The surface covered by the binder was a long, largely hydrophobic stretch of helices, with a connecting loop, on a WXG100 family type VII secretion target from Mycobacteriaceae. The binder, a 78-residue miniprotein, lay against it mainly through its first strand and a long helix. All structures and outcomes described here were computed, and none was measured in an experiment.

Target sequence: MGTGSDDAYTVDLDALDSLIDHMARFTRATDTNVDNIEAFVASMPWQGATEQAHKHWQAQWRSGVEDLQDGLRKIREGAKTAHENYSSAIKANLKMWEQ

Starting binder: MSKKLIVRFEVDTDKFESDDDDDFFDIYLKLFTKPIDKMLKYFKEYFKELKDNNPDKLELEEEDDPDEFIITLTEKDD

A model of the two together, with the target as the first chain:
């Protein structure tokens, strides 16, 4: 009888770390871009309807940044668990060899 | 002198294509690519609206690059 029930998901920790790094870089770039947009708009003599439209879009950008940060937090928590499980297996193997 | 705003994102998705049936990768795609598409859409719509409302003051340039999102807004000279 084979052990086909061990077809559990495989996690490539290096690929996962790379994806998290890219998410973090994109989130920082988004935050910087929003700040630059706000500074650019503040330096211009806009009035009236343009100011109201900008406030609406600022709220959308802030919401988007919050979504990115939330996604980043969730995937980091999953990656930490995956790394801890891997680290525990390595430590157990090392103890076996410390004879 | 003229002011210029450049919004630049790295959107290189080739690094994140999965060759496997990996549920973690599917979760990553949902958590990462959807917020990115939403943010890029918001930036495009905002800059277009700003240009359309101020055509005498602003020039808008979009670069079409599969690896980067680049949009430039430039104040026109007097």
């Amino acid at each position: 009888m084979g052990t086909g029930s061990d077809d559990a998901y495989t996690v490539d920790l290096d690929a996962l770390d790379s994806l998290i790094d890219h998410m973090a870089r994109f989130t920082r770039a988004t935050d910087t871009n929003v700040d630059n947009i706000e500074a650019f708009v503040a330096s211009m003599p806009w009035q009236g309807a343009t100011e109201q439209a900008h406030k609406h879009w600022q709220a959308q950008w802030r919401s988007g940044v919050e979504d990115l940060q939330d996604g980043l937090r969730k995937i980091r928590e999953g990656a930490k668990t995956a790394h801890e499980n891997y680290s525990s297996a390595i430590k157990a193997n090392l103890k076996m060899w410390e004879q | 002198m003229s002011k210029k705003l450049i919004v630049r994102f790295e959107v290189d998705t080739d690094k994140f294509e999965s060759d496997d049936d990996d549920d973690f990768f599917d979760i990553y795609l949902k958590l990462f690519t959807k917020p990115i598409d939403k943010m890029l859409k918001y930036f495009k719509e905002y800059f277009k609206e700003l240009k359309d409302n101020n055509p005498d003051k602003l020039e808008l340039e979009e670069e079409d690059d599969p690896d980067e999102f680049i949009i430039t807004l430039t104040e026109k000279d007097d």

Every mutation was made in the binder, and each mutant was compared with the working design, the best one up to that point.

K57Y/L73M left predicted binding about the same and was not kept. In a binder loop, tyrosine gave up the lysine's faint contact with target W46. On the third strand, methionine lay against target F40 as leucine had, one hydrophobic side chain standing in for another.

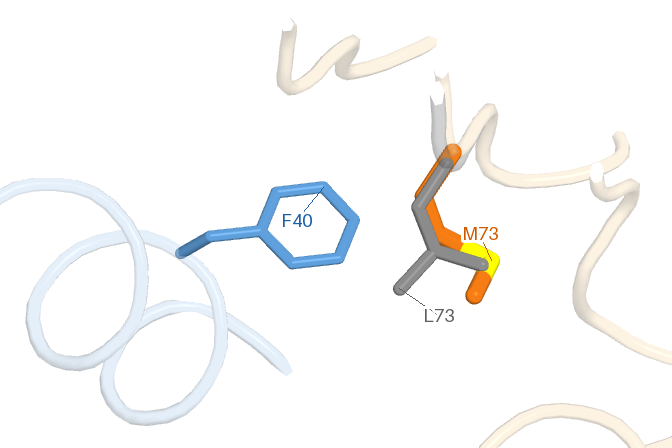
L73M beside target F40, with the old binder laid onto the new pose, the old side chain gray, the new one orange and the target blue. Only one of the repeated predictions is pictured each time, with dashes for its possible hydrogen bonds; the description keeps to bonds found in a majority of the models.

K3R/F9Y/F25T was predicted to bind more tightly and became the working design. On the first strand, Y9 kept the ring's contacts with target F26, A29 and T30 while adding hydrogen bonds to T30 and N33, a plausible benefit where hydrophobic and polar surface meet. Arginine at position 3 still bonded to target S43 and also reached the F40 backbone. In the helix, T25 lost touch with target L19.

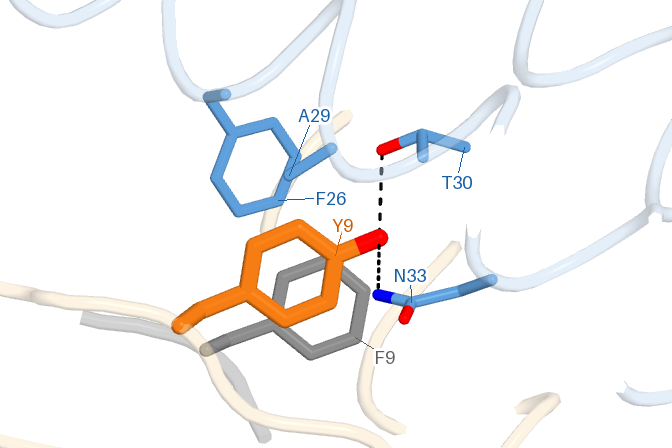
F9Y with target F26, A29, T30 and N33.

Y42I/N54F brought a predicted gain and was carried forward. In the helix, I42 traded a hydrogen bond to target Q60 for contact with W61. Loop residue 54, which had lacked a steady partner, now set a ring against target M44, P45 and W46. Both changes plausibly buried more hydrophobic surface.

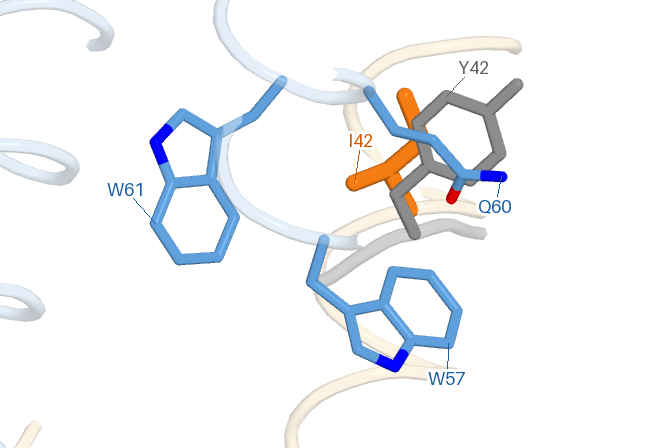
Y42I with target W57, Q60 and W61.

F16Y scored level with the working design and was set aside. This loop residue had touched target L19, and as tyrosine it also reached S18 and hydrogen-bonded to H22. Binder F32 meanwhile lost target F26, which may have offset the additions.

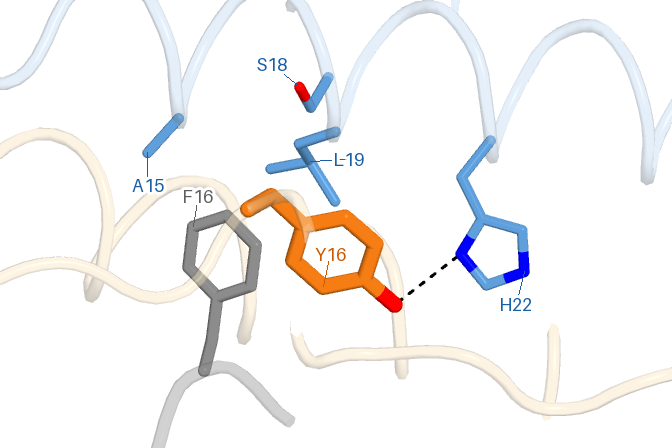
F16Y near target S18, L19 and H22, with the old binder laid onto the new pose.

L5I/I36L/E49L was expected to reduce affinity and was dropped. On the strand, the differently branched I5 kept target I37 and F40 but lost N36. In the helix, L36 still met target F26, whereas L49 only grazed the W57 that glutamate had both leaned on and hydrogen-bonded to.

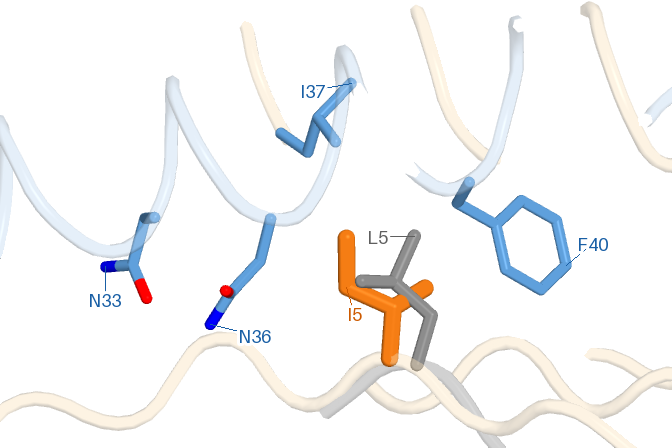
L5I with target N36, I37 and F40.

R8T, on the first strand, was predicted to bind more weakly and was not kept. Arginine and threonine alike hardly reached target N33, so the direct contacts did not explain the result.

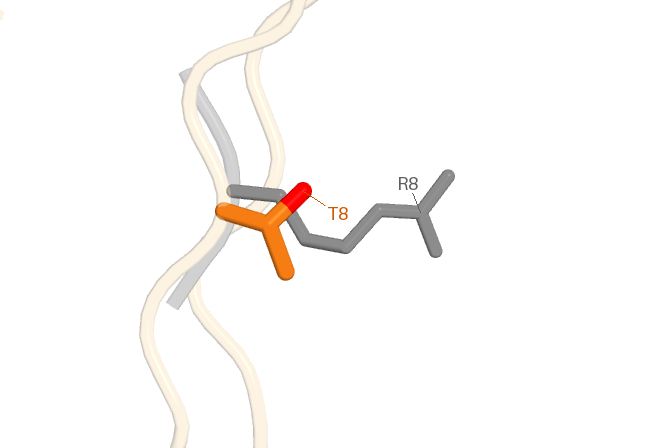
R8T, with no target residue close enough to be drawn.

E49K scored above the working design and replaced it. Lysine at this helix position gave up the hydrogen bond to target W57 but still rested against it. Its long, positively tipped chain may have suited the electron-rich ring, or the target's net negative charge. Elsewhere, binder E10 gained a salt bridge to target R25, while binder K38 lost one to target D67.

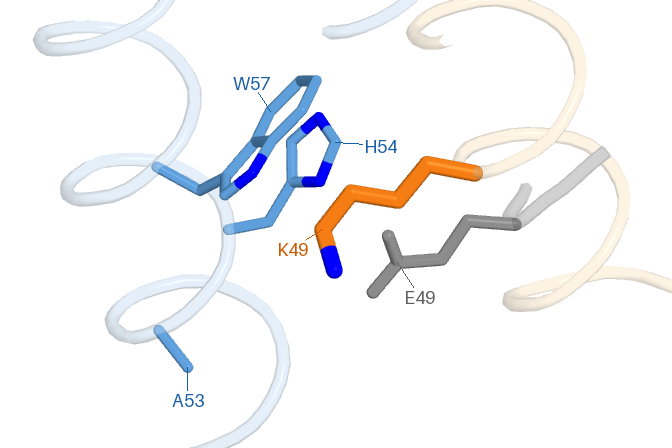
E49K with target A53, H54 and W57.

I36W/Y46N/F54Y was less likely to bind, by the model, and was discarded. In the helix, Y46 had spanned target I37, H54, W57, Q58 and W61, and the much smaller asparagine reached only the tryptophans. W36 kept target F26 but lost M23, and in the loop Y54 exchanged packing on target P45 for a bond to its backbone. Thinner hydrophobic coverage was a likely cost.

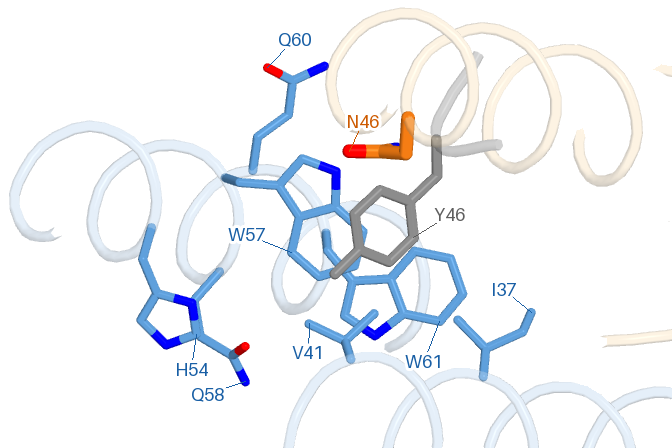
Y46N with target I37, H54, W57, Q58 and W61.

F32N/Y46F/L58I gave a large predicted loss, and the working design stood. The binder's pose shifted. Helix residue F32 had nestled among target L19, M23, L72, I75 and R76, and small, polar asparagine held none of them. F46, lacking the hydroxyl, lost hydrogen bonds to target H54 and Q58. I58, on the second strand, retained target F40 and M44, making the other mutations the likelier causes.

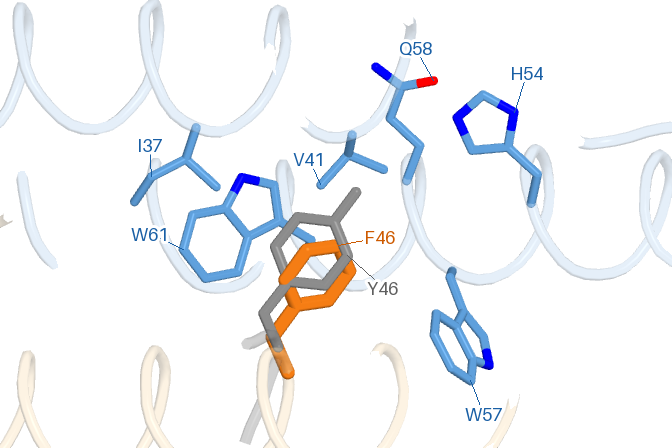
Y46F with target I37, V41, H54, Q58 and W61.

F43I/L58A scored far below the working design and was dropped. From the helix, F43 had bridged target T30, N33, I37 and W61, but isoleucine reached only W61. Alanine at position 58 fell short of target F40 and M44. Both smaller side chains probably left hydrophobic surface uncovered.

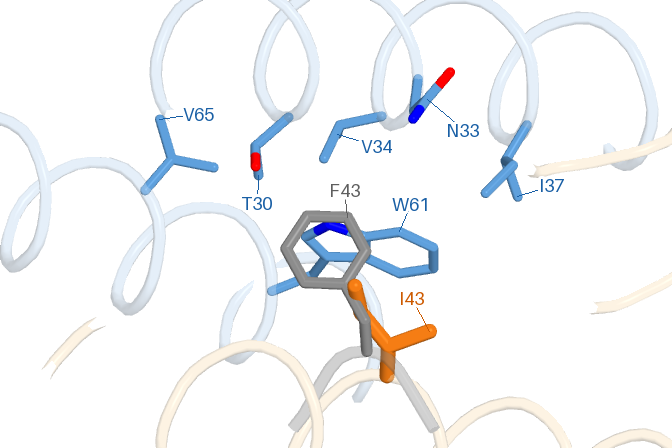
F43I with target T30, N33, I37 and W61.

Y28A/I36Y was predicted to bind much more weakly and was not kept. In the helix, Y28 had lain over target L16, G78, A79 and A82 and bonded to the G78 backbone, whereas alanine touched only I75. Such small target residues leave a shallow surface that a flat ring can cover. Y36, like the earlier tryptophan, lost target M23.

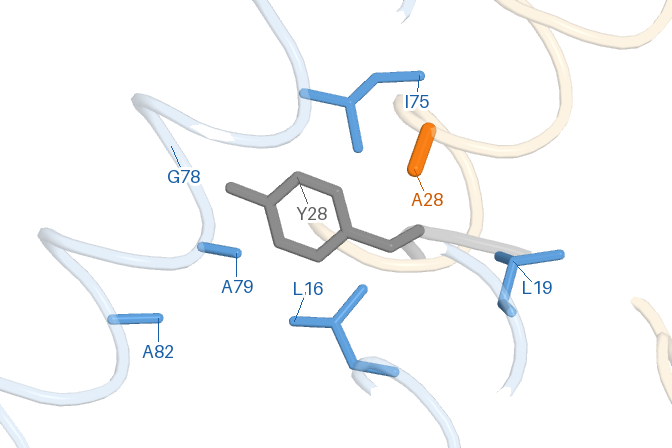
Y28A with target L16, I75, G78, A79 and A82.

V7E/K38F/K57I was far less likely to bind, by the model, and was discarded. Strand residue V7 had touched target N33 and I37, helix residue K38 target L68, and loop residue K57 target P45. The mutant could not be placed reliably, so its contacts were unknown. Forcing a charge against target I37 was one possible cause.

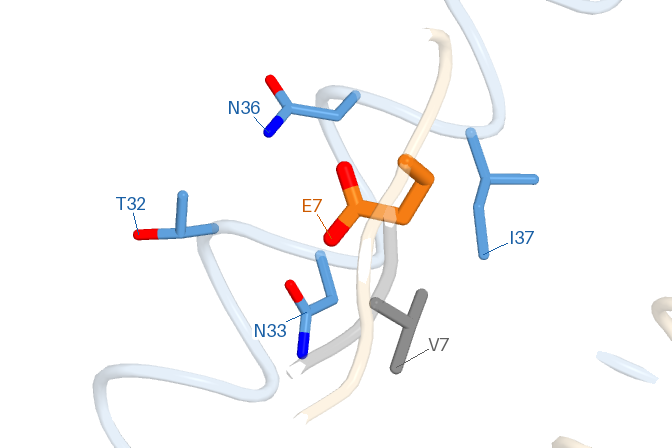
V7E near target N33, N36 and I37, with the mutant laid onto the earlier design's pose.

E10D/F16Y/N53A was expected to enhance affinity and became the working design. On the strand, the shorter D10 lost the salt bridge to target R25 but bonded to H22 through its backbone. Y16 again hydrogen-bonded to target H22. In the helix, A53 gave up a bond to target H54 and touched W57 as well as W46. Since F16Y alone had been neutral, the gain probably depended on its companions or the changed background.

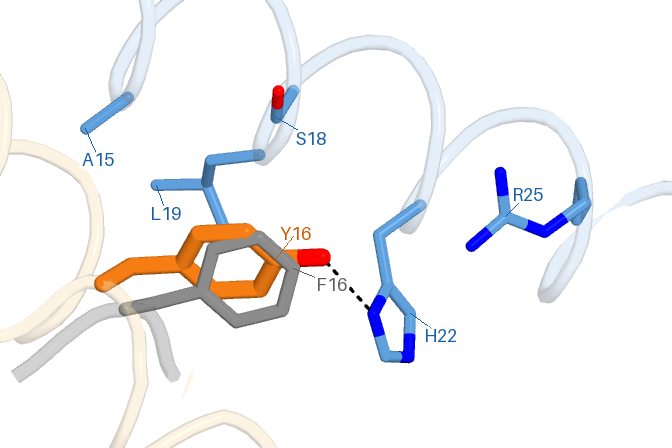
F16Y with target S18, L19, H22 and R25.

D21P/T33K/K57L made no clear difference to predicted binding and was set aside. Loop position 21 and helix position 33 had no steady partner before or after, and leucine at 57 met target P45 as lysine had.

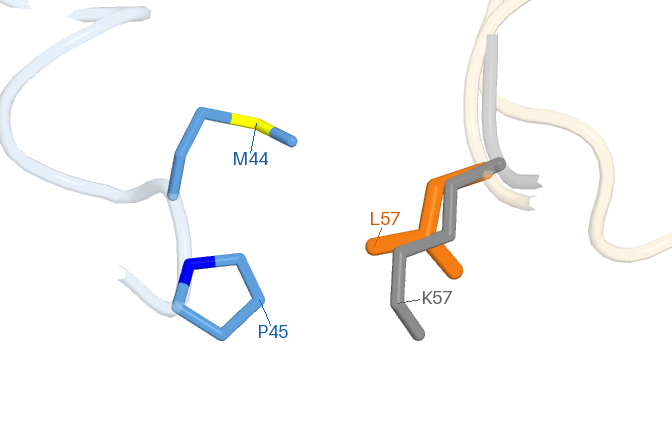
K57L with target M44 and P45.

L5Y/D10Y/Y46W was expected to reduce affinity sharply and was dropped. On the strand, Y5 lost target F40, while Y10 kept its backbone bond to target H22 but no longer packed there. In the helix, W46 picked up target E38 at the expense of V41 and W57. The bulkier side chains seemed to fit less well.

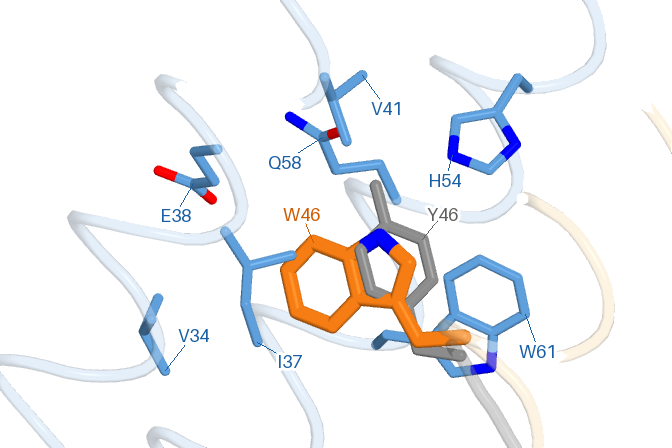
Y46W with target I37, E38, V41, Q58 and W61.

D12G/F24P/L50I was predicted to bind more tightly and was carried forward. Loop position 12 still only brushed target H22. In the helix, P24 met target Y86 as phenylalanine had, and I50 kept target V41 but lost W46. These contacts did not explain the gain. Glycine and proline may instead have adjusted the backbone, since nearby binder T25 now reached target L19 and binder Y16 bonded to the target S18 backbone.

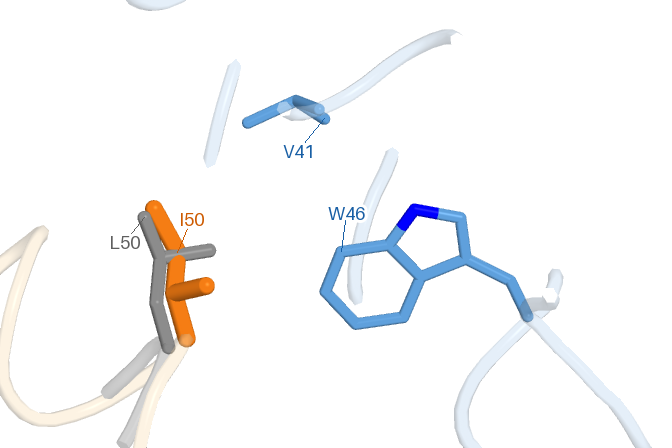
L50I with target V41 and W46.

L5Y/D10S/Y28T scored far below the working design and was not kept. This time Y5 held target F40 but lost N36 and I37, while S10 preserved the backbone bond to target H22. T28 touched target L16, L19 and A79 but gave up G78 and A82, along with the tyrosine's hydrogen bond.

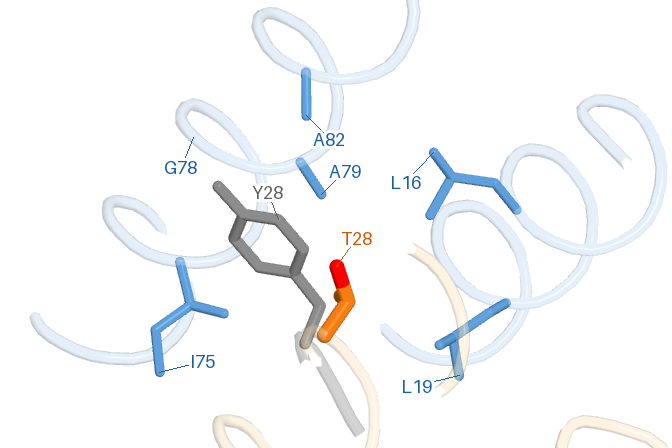
Y28T with target L16, L19, G78, A79 and A82.

Y28E/A53K/F54I produced a large predicted loss and was discarded. E28 brought a charge against hydrophobic target L16 and A79 and lost the bond to G78. K53 kept target W57 but not W46, and I54 held only target M44, leaving P45 and W46. Both ends of the interface thus lost an aromatic ring, a plausible cause.

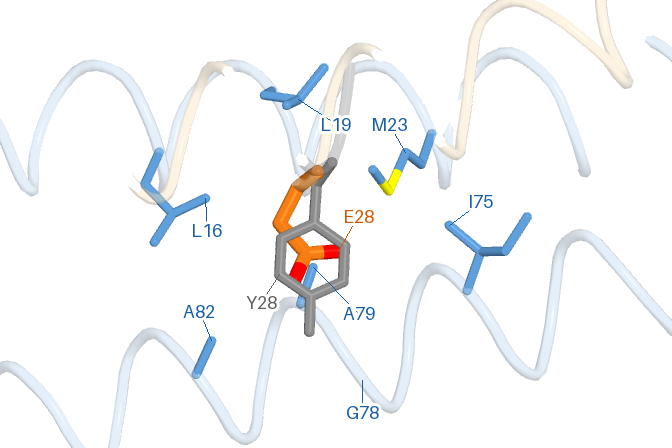
Y28E with target L16, G78, A79 and A82.

The best design overall combined K3R/F9Y/F25T, Y42I/N54F, E49K, E10D/F16Y/N53A and D12G/F24P/L50I. It was confidently modelled on the target and predicted to bind far more tightly than the start.

Final binder: MSRKLIVRYDVGTDKYESDDDDDPTDIYLKLFTKPIDKMLKIFKEYFKKIKDAFPDKLELEEEDDPDEFIITLTEKDD

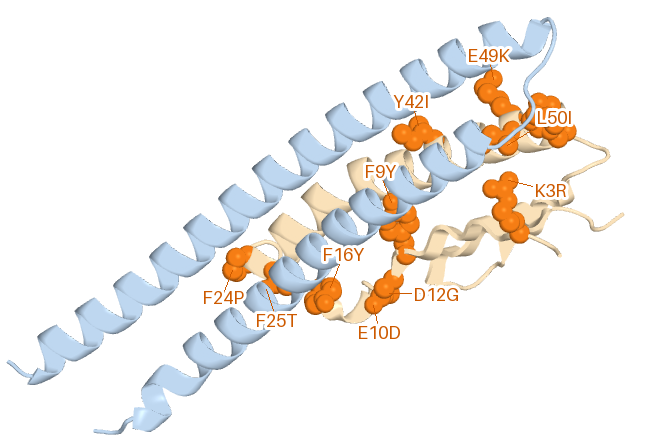
The whole final complex, with the target pale blue, the binder pale orange and side chains that differ from the start as orange spheres.

The predictions favored a continuous hydrophobic face, although most mutations came in groups and their separate shares remained inferences. The binder's helix carried much of the interface: Y28 over target G78, A79 and A82, F32 among target L19, M23, L72 and I75, and F43 and Y46 between target I37 and W61. These positions appeared to need aromatic rings, as did binder F54 on the target's M44 to W46 loop. Medium aliphatic side chains suited binder positions 5, 7, 36, 42 and 58. Tyrosine fitted where its hydroxyl could find a partner, as at binder position 9 beside target T30 and N33. Lysine at binder position 49, against target W57, was the only mutation to give a predicted gain by itself.

The predictions argued against shrinking the aromatic anchors, enlarging binder positions 5, 36 or 46, placing charges on hydrophobic patches, and replacing binder R8 with threonine. An added hydrogen bond did not by itself ensure a predicted gain, and the favored designs kept the target's hydrophobic surface covered from end to end.